The target is a barstar (barnase inhibitor) domain-containing protein from Actinomycetes: MIADLPEGESVAATTDRLRRDGRAVDLVPEAADKGELLDAFARALSLPAYFGHNLDALNDSLGDLHPGEPTTVVWLAGRIERDDPKLYGTVRQILEQSLPNDVDVLICHR

The starting binder is a nanobody (VHH) of 118 residues: QVQLVETGGGLVQPGGSLKLSCAASGSISSFIVMGWYRQAPGKQRELVATMYSNGSTYSEDSVKGRFTISRDNAKNTVYLQMNSLKPEDTAVYYCNALQLGRYDIDYWGQGTQVTVSS

The site is mostly helical, comprising target K34, L55, D56 and N59, the loop residue N54, and a stretch that presents P85, K86, G89, T90, Q93, I94, E96 and Q97. Numbering is sequential along each chain and follows no antibody scheme.

All structures and binding outcomes here are computed predictions, not measurements. Each design makes one change to the parent sequence, meaning the best design so far.

Problem: Does the binder with N54K, in CDR2, bind the target better or worse than the starting sequence?

Solution: Neither; predicted binding is about the same, and the parent sequence stays. The side chain of binder N54 hydrogen-bonds to target Q93 and E96. Lysine loses those bonds, and neighbouring S53 loses its bond to Q93, but position 54 keeps its backbone hydrogen bond and packing with Q93. The lost bonds appear dispensable here.

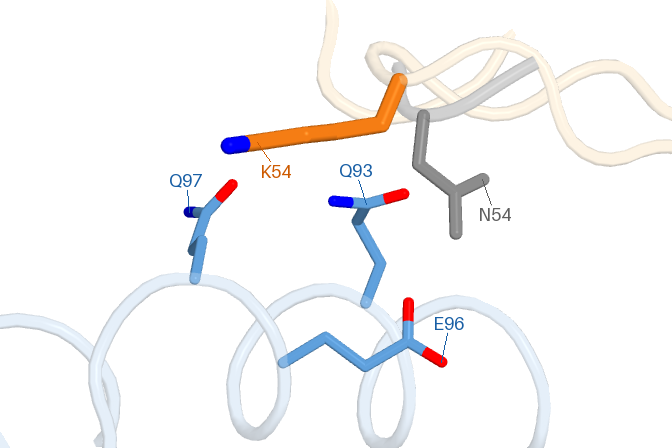
N54K is shown near target Q93, E96 and Q97, with the old side chain gray, the new one orange and target residues blue. These views use one predicted model apiece and draw its polar contacts as dashes; the description keeps to bonds found in a majority of the models.

Problem: How does the S53N design, also changed in CDR2, compare with the parent sequence in affinity?

Solution: It matches the parent closely in the prediction and is not kept. Serine and asparagine each hydrogen-bond to target Q93, and asparagine adds packing against it to no evident benefit. Either small polar side chain seems to serve.

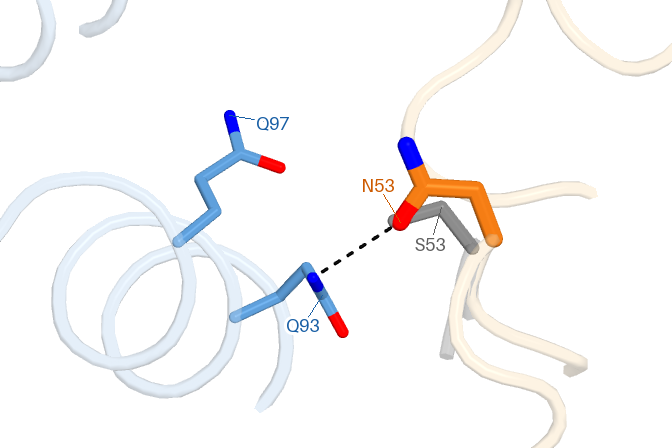
S53N is shown with target Q93 and Q97.

Problem: Is binding lower or higher after Y58K in the binder's CDR2?

Solution: Predicted binding is lower, so Y58 stays. The tyrosine rests against target P85, whereas the lysine design cannot be placed on the target with confidence. Aromatic rings pack well against proline, and a flexible, charged chain is probably a poor substitute.

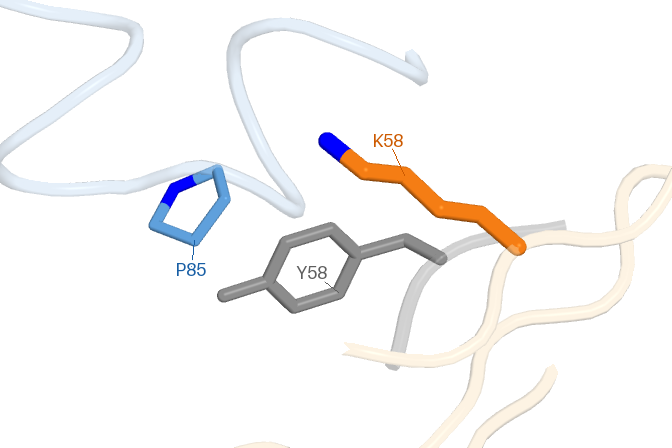
Y58K is shown with target P85.

Problem: Is the binder expected to keep, gain or lose binding with Y52W in CDR2?

Solution: It is expected to gain binding, and Y52W enters the parent sequence. Tyrosine hydrogen-bonds to the backbone of target P85 and lies against G89 and T90. Tryptophan bonds to T90 instead and extends the packing to K86. Binder T50 also meets K86, and S53 gains a backbone bond to target Q93 as binder N54 loses its side-chain bond there. The larger ring may cover this helix better in this sequence.

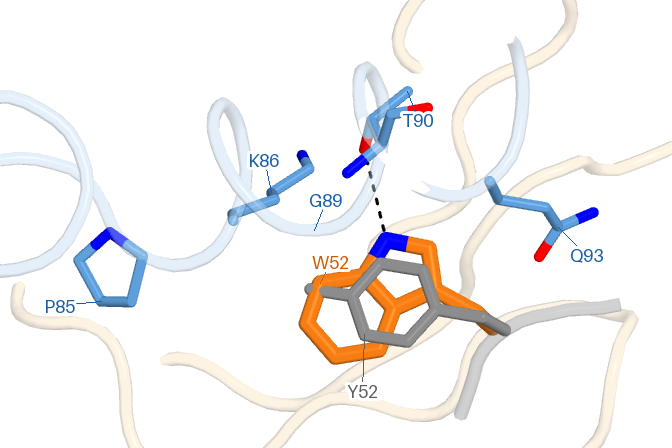
Y52W is shown with target P85, K86, G89, T90 and Q93.

Problem: Where does the design with I32R in CDR1 stand relative to the parent sequence?

Solution: Behind it in predicted binding, so I32 stays. Isoleucine nestles against target T90, Q93 and I94, and arginine trades that packing for a hydrogen bond to Q97. Binder W52 gains contact with Q93, but T50 leaves K86, and binder S53 and N54 lose their backbone bonds to Q93. This patch seems to suit a compact hydrophobic side chain.

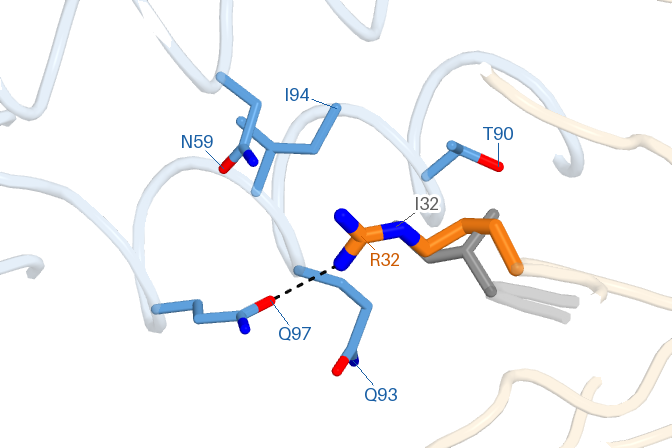
I32R is shown with target T90, Q93, I94 and Q97.

Problem: Which direction does affinity move with N96V in the binder's CDR3?

Solution: Predicted affinity moves steeply downward, and the change is dropped. Binder N96 hydrogen-bonds to target K86, which a valine side chain cannot do. Depriving the lysine of a polar partner is a plausible cause, though there is no reliable model of the new complex to confirm it.

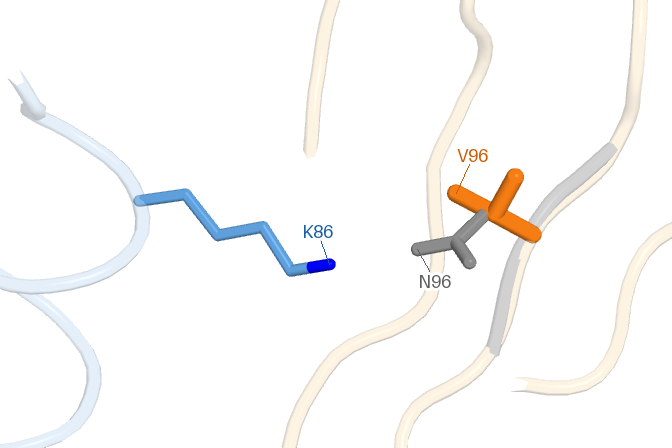
N96V is laid onto the parent's pose beside target K86.

Problem: Does the binder with G101S, in CDR3, bind better or worse than the parent sequence?

Solution: Better; predicted binding improves, and G101S is carried forward. Glycine only grazes target N54 and D56, and serine just brushes D56, while binder L100 gains packing against target N59. The serine's own contacts do not explain the gain. Being less flexible than glycine, it may steady the loop.

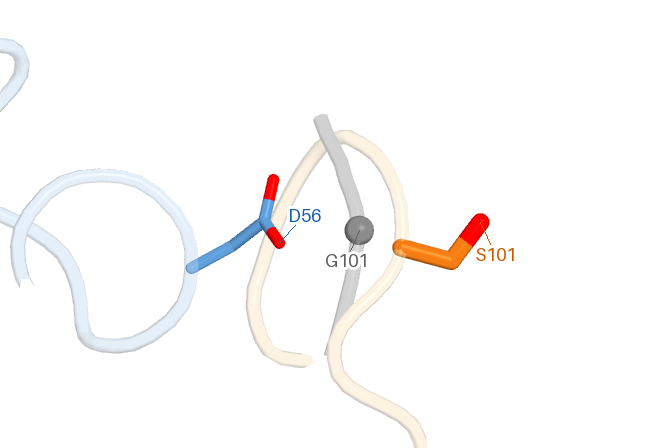
G101S is shown with target D56.

Problem: How does the design with L100F in CDR3 compare with the parent sequence in affinity?

Solution: It is predicted to fall far short, so L100 stays. Leucine fits among target L55, D56, N59 and I94, and with phenylalanine no dependable binding arrangement emerges. A larger, rigid ring may not fit that space, even though it is hydrophobic.

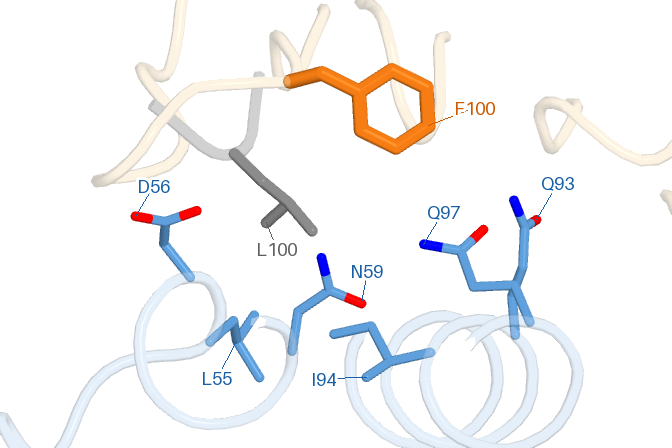
L100F is laid onto the parent's pose among target L55, D56, N59 and I94.

Problem: Is binding lower or higher after D104Y in the binder's CDR3?

Solution: Much lower in the prediction, and the parent is unchanged. In the parent, D104 forms a salt bridge with target K34, sits against target N54 and L55, and hydrogen-bonds to the backbone of L55 and D56. The tyrosine design's placement is uncertain. A bulky, neutral ring presumably cannot replace a short carboxylate that engages both a lysine and the backbone.

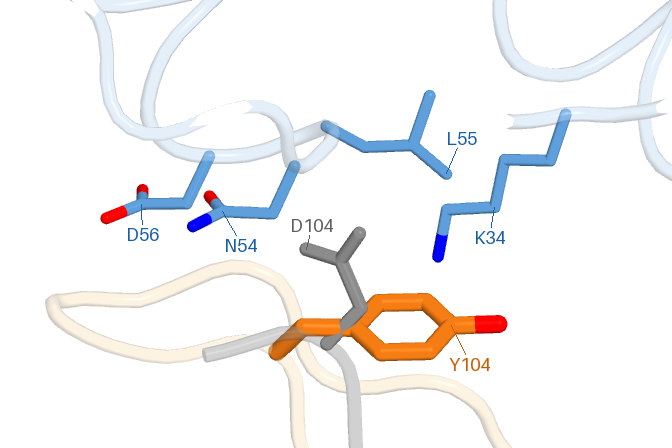
D104Y is laid onto the parent's pose near target K34, N54, L55 and D56.

Problem: Is the binder expected to keep, gain or lose binding with N54D in CDR2?

Solution: It is expected to keep it, and the parent sequence stands. Aspartate retains the backbone bond and packing with target Q93 but loses the hydrogen bond to E96, while binder W52 picks up contact with Q93. Since lysine is also tolerated, charge seems to matter little at this position.

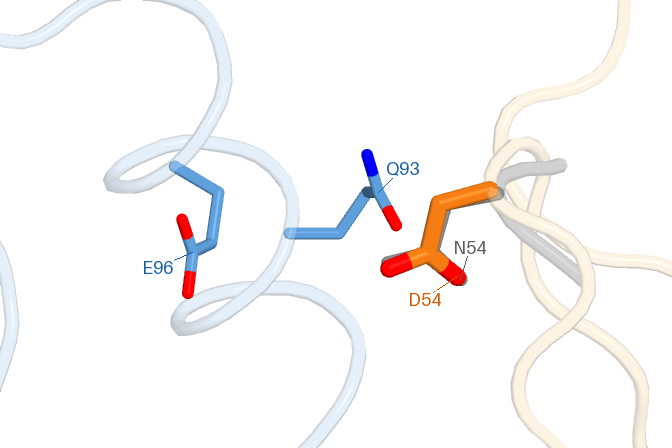
N54D is shown with target Q93 and E96.

Problem: Where does the design with S53P in CDR2 stand relative to the parent sequence?

Solution: Far behind in computed binding, so S53 stays. Serine bonds to target Q93 through its backbone and its side chain, while the proline design finds no convincing position on the target. Proline has neither a hydroxyl nor a backbone NH, and its ring restricts the chain, so lost bonding or a distorted loop could be responsible.

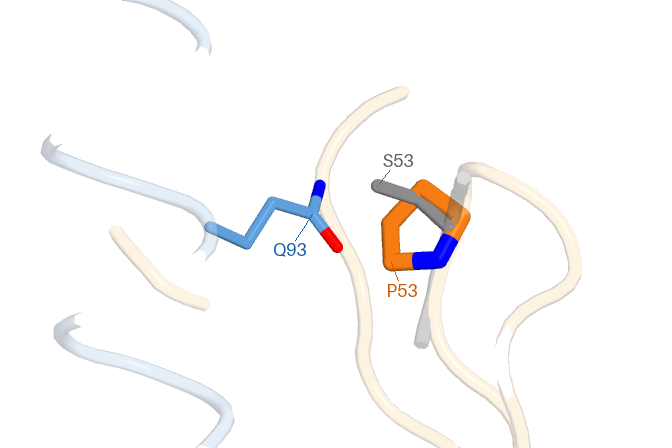
S53P is laid onto the parent's pose beside target Q93.

Problem: Which direction does affinity move with L100T in the binder's CDR3?

Solution: Downward, as modelled, and the change is not kept. Of leucine's contacts with target L55, D56, N59 and I94, threonine retains only D56, and the binder shifts. Binder I32 leaves target T90, Q93 and I94 for D56, while binder Y37 gains packing with K86 and T50 a bond to Q93. Threonine is probably too short and polar to hold the original arrangement.

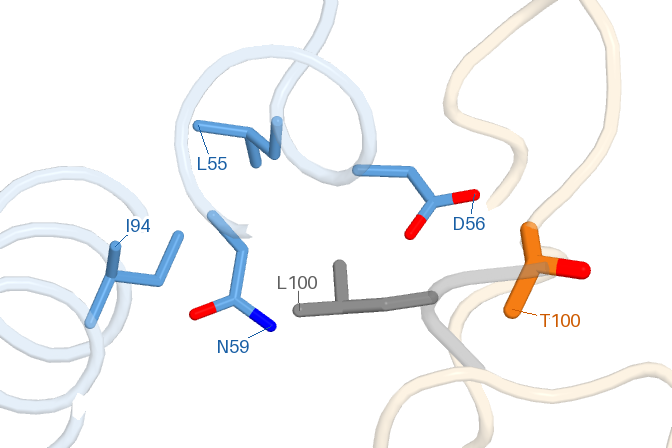
L100T is shown with target L55, D56, N59 and I94.

Problem: Does the binder with D104N, in CDR3, bind better or worse than the parent sequence?

Solution: Far worse; predicted binding drops sharply, and D104 stays. Asparagine is nearly the size of aspartate, yet it yields no trustworthy complex. It cannot form the salt bridge to target K34, and it replaces an acceptor oxygen with a donor group, which may not suit the backbone of L55 and D56. Together with D104Y, this points to a need for the carboxylate itself.

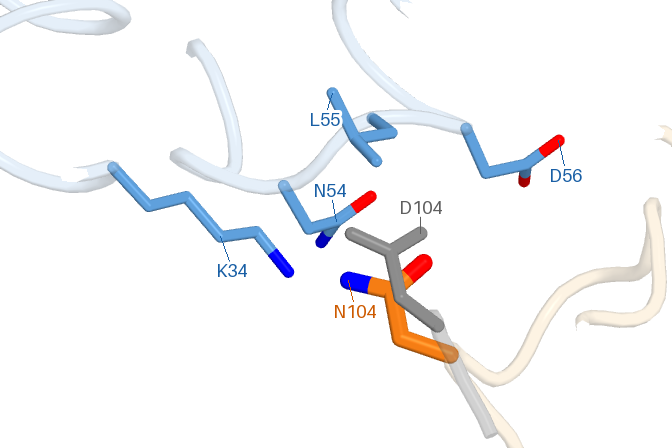
D104N is laid onto the parent's pose near target K34, N54, L55 and D56.

Problem: How does the design with N54W in CDR2 compare with the parent sequence in affinity?

Solution: Its predicted affinity falls far short, and it is set aside. Tryptophan hydrogen-bonds to target Q93 and leans on Q93 and Q97, but lacks asparagine's backbone bond to Q93 and its bond to E96. Binder W52 gains contact with Q93, while I32 loses its packing there, S53 its side-chain bond to Q93 and Y37 its bond to K86. Lysine and aspartate both preserve the backbone bond, so the bulky ring may be what unsettles the interface.

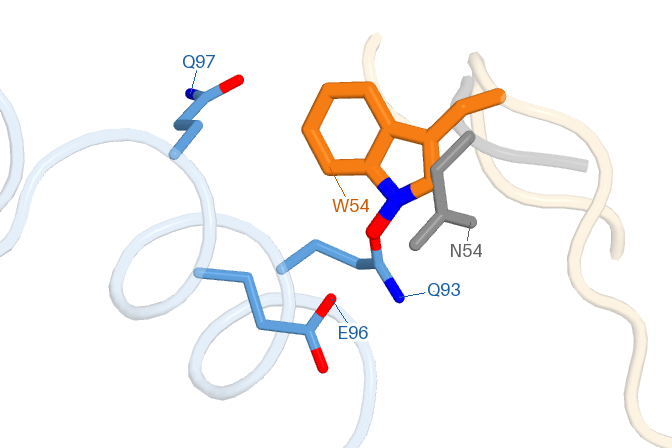
N54W is shown with target Q93, E96 and Q97.

Problem: Is binding lower or higher after Y103G in the binder's CDR3?

Solution: Predicted binding is higher, and Y103G joins Y52W and G101S in the parent sequence. The tyrosine makes no consistent contact with the target, whereas the glycine backbone hydrogen-bonds to target D56. Binder V33 gains packing against target K86, and L100 loses touch with N59. Glycine's freedom to bend may let the loop bring its backbone up to D56.

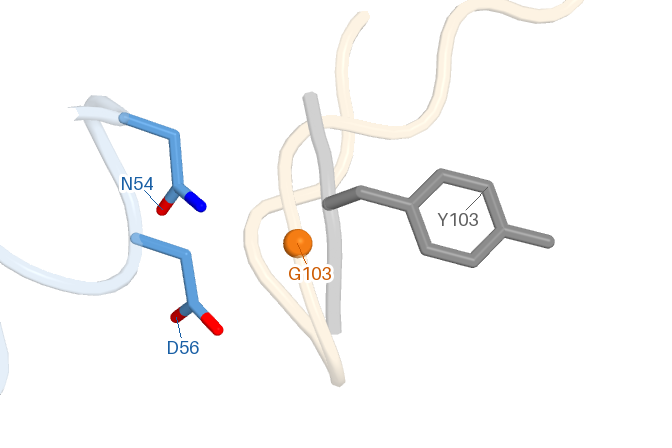
Y103G is shown with target N54 and D56.

Problem: Is the binder expected to keep, gain or lose binding with R102E in CDR3?

Solution: It is expected to keep it, so R102 stays. Arginine and glutamate each bond to target D56 through the backbone. That probably explains why reversing the side chain's charge has so little effect, even beside an acidic target residue.

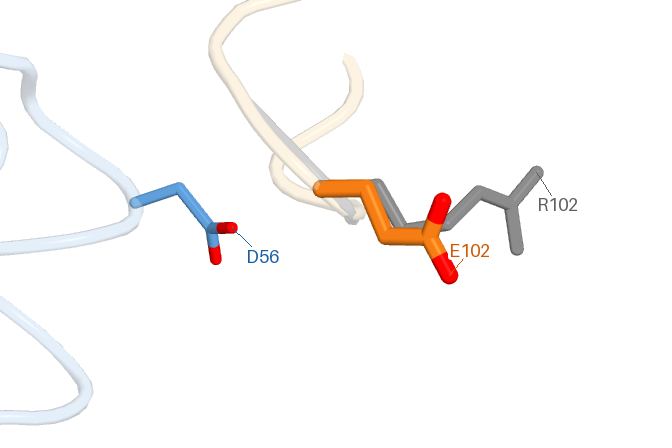
R102E is shown with target D56.

Problem: Where does the design with L100I in CDR3 stand relative to the parent sequence?

Solution: Far behind in predicted binding, and it is not kept. Leucine now contacts target L55, D56 and I94, and the isoleucine design cannot be reliably positioned. The two side chains are alike in size and hydrophobicity, but isoleucine branches closer to the backbone, which suggests that exact shape matters here.

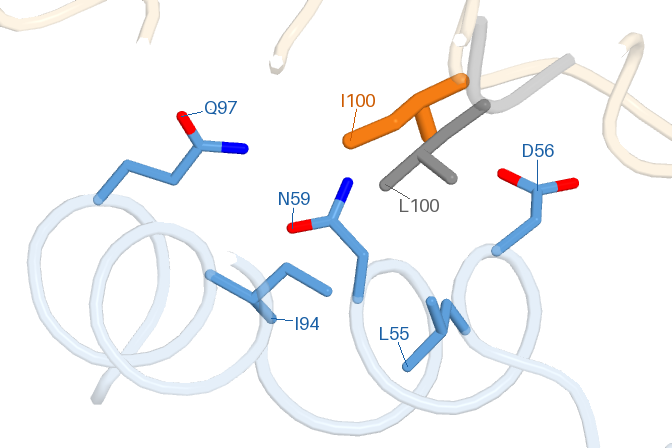
L100I is laid onto the parent's pose among target L55, D56, N59 and I94.

Problem: Which direction does affinity move with L100K in the binder's CDR3?

Solution: Sharply downward in the prediction, so L100 stays. Lysine lies against target D56 without forming a salt bridge, and loses leucine's contacts with L55 and I94. The binder shifts, its I32 moving from target T90, Q93 and I94 to D56 and N59, and its Y37 gaining packing with K86. A charge probably sits poorly beside the nonpolar L55 and I94.

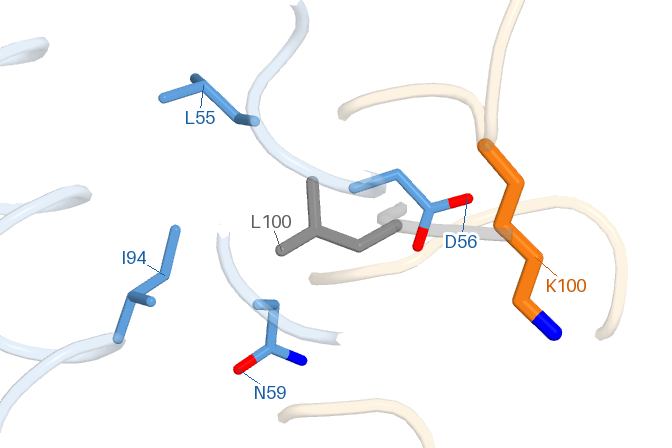
L100K is shown with target L55, D56, N59 and I94.

Problem: Does the binder with W52Y, which restores the original CDR2 tyrosine, bind better or worse than the parent sequence?

Solution: Neither; predicted binding is about the same, and W52 stays. Tryptophan covers target K86, G89 and T90 and bonds to T90. Tyrosine covers G89, T90 and Q93 and bonds to the K86 backbone, while binder V33 loses contact with K86. Tryptophan's earlier advantage may depend on the rest of the binder, since it is not evident after the CDR3 changes.

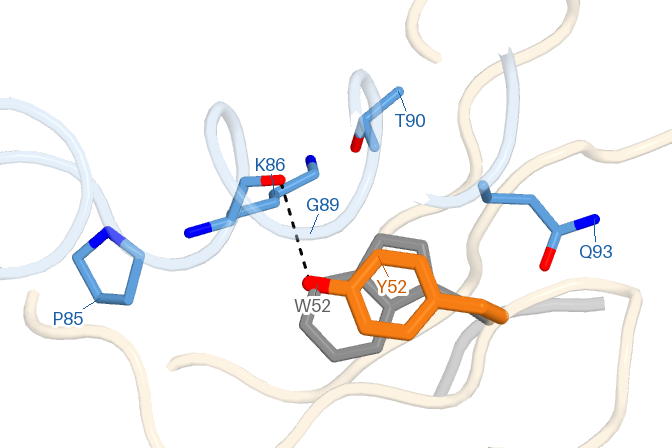
W52Y is shown with target P85, K86, G89, T90 and Q93.

The best design overall carries Y52W, G101S and Y103G. It is predicted to bind far better than the starting nanobody, and its interface is modelled with confidence.

Its sequence is: QVQLVETGGGLVQPGGSLKLSCAASGSISSFIVMGWYRQAPGKQRELVATMWSNGSTYSEDSVKGRFTISRDNAKNTVYLQMNSLKPEDTAVYYCNALQLSRGDIDYWGQGTQVTVSS

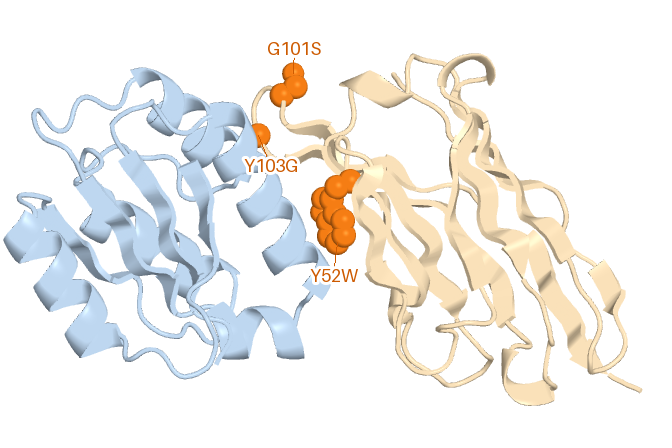
The final complex is shown with the target pale blue, the binder pale orange and the side chains that differ from the start as orange spheres.

Against this target, the predictions favor a CDR3 with leucine at 100, fitted against target L55, D56 and I94, and aspartate at 104, engaging target K34 and the backbone of L55 and D56. Even their close relatives, isoleucine and asparagine, fare far worse. Between them, serine at 101 and glycine at 103 are favored, probably for their effect on loop shape, with the backbone at 102 and 103 bonding to target D56.

Along the target stretch from P85 to Q97, the predictions favor binder I32 against T90, Q93 and I94, tryptophan or tyrosine at 52 over G89 and T90, and Y58 on P85. They also favor binder N96 as a polar partner for target K86, and serine or asparagine at 53 for Q93. Binder positions 54 and 102 tolerate either charge. The predictions argue against proline at 53, a bulky ring at 54, nonpolar valine at 96, loss of the carboxylate at 104, and long, positively charged side chains in place of the packing residues at 32, 58 and 100.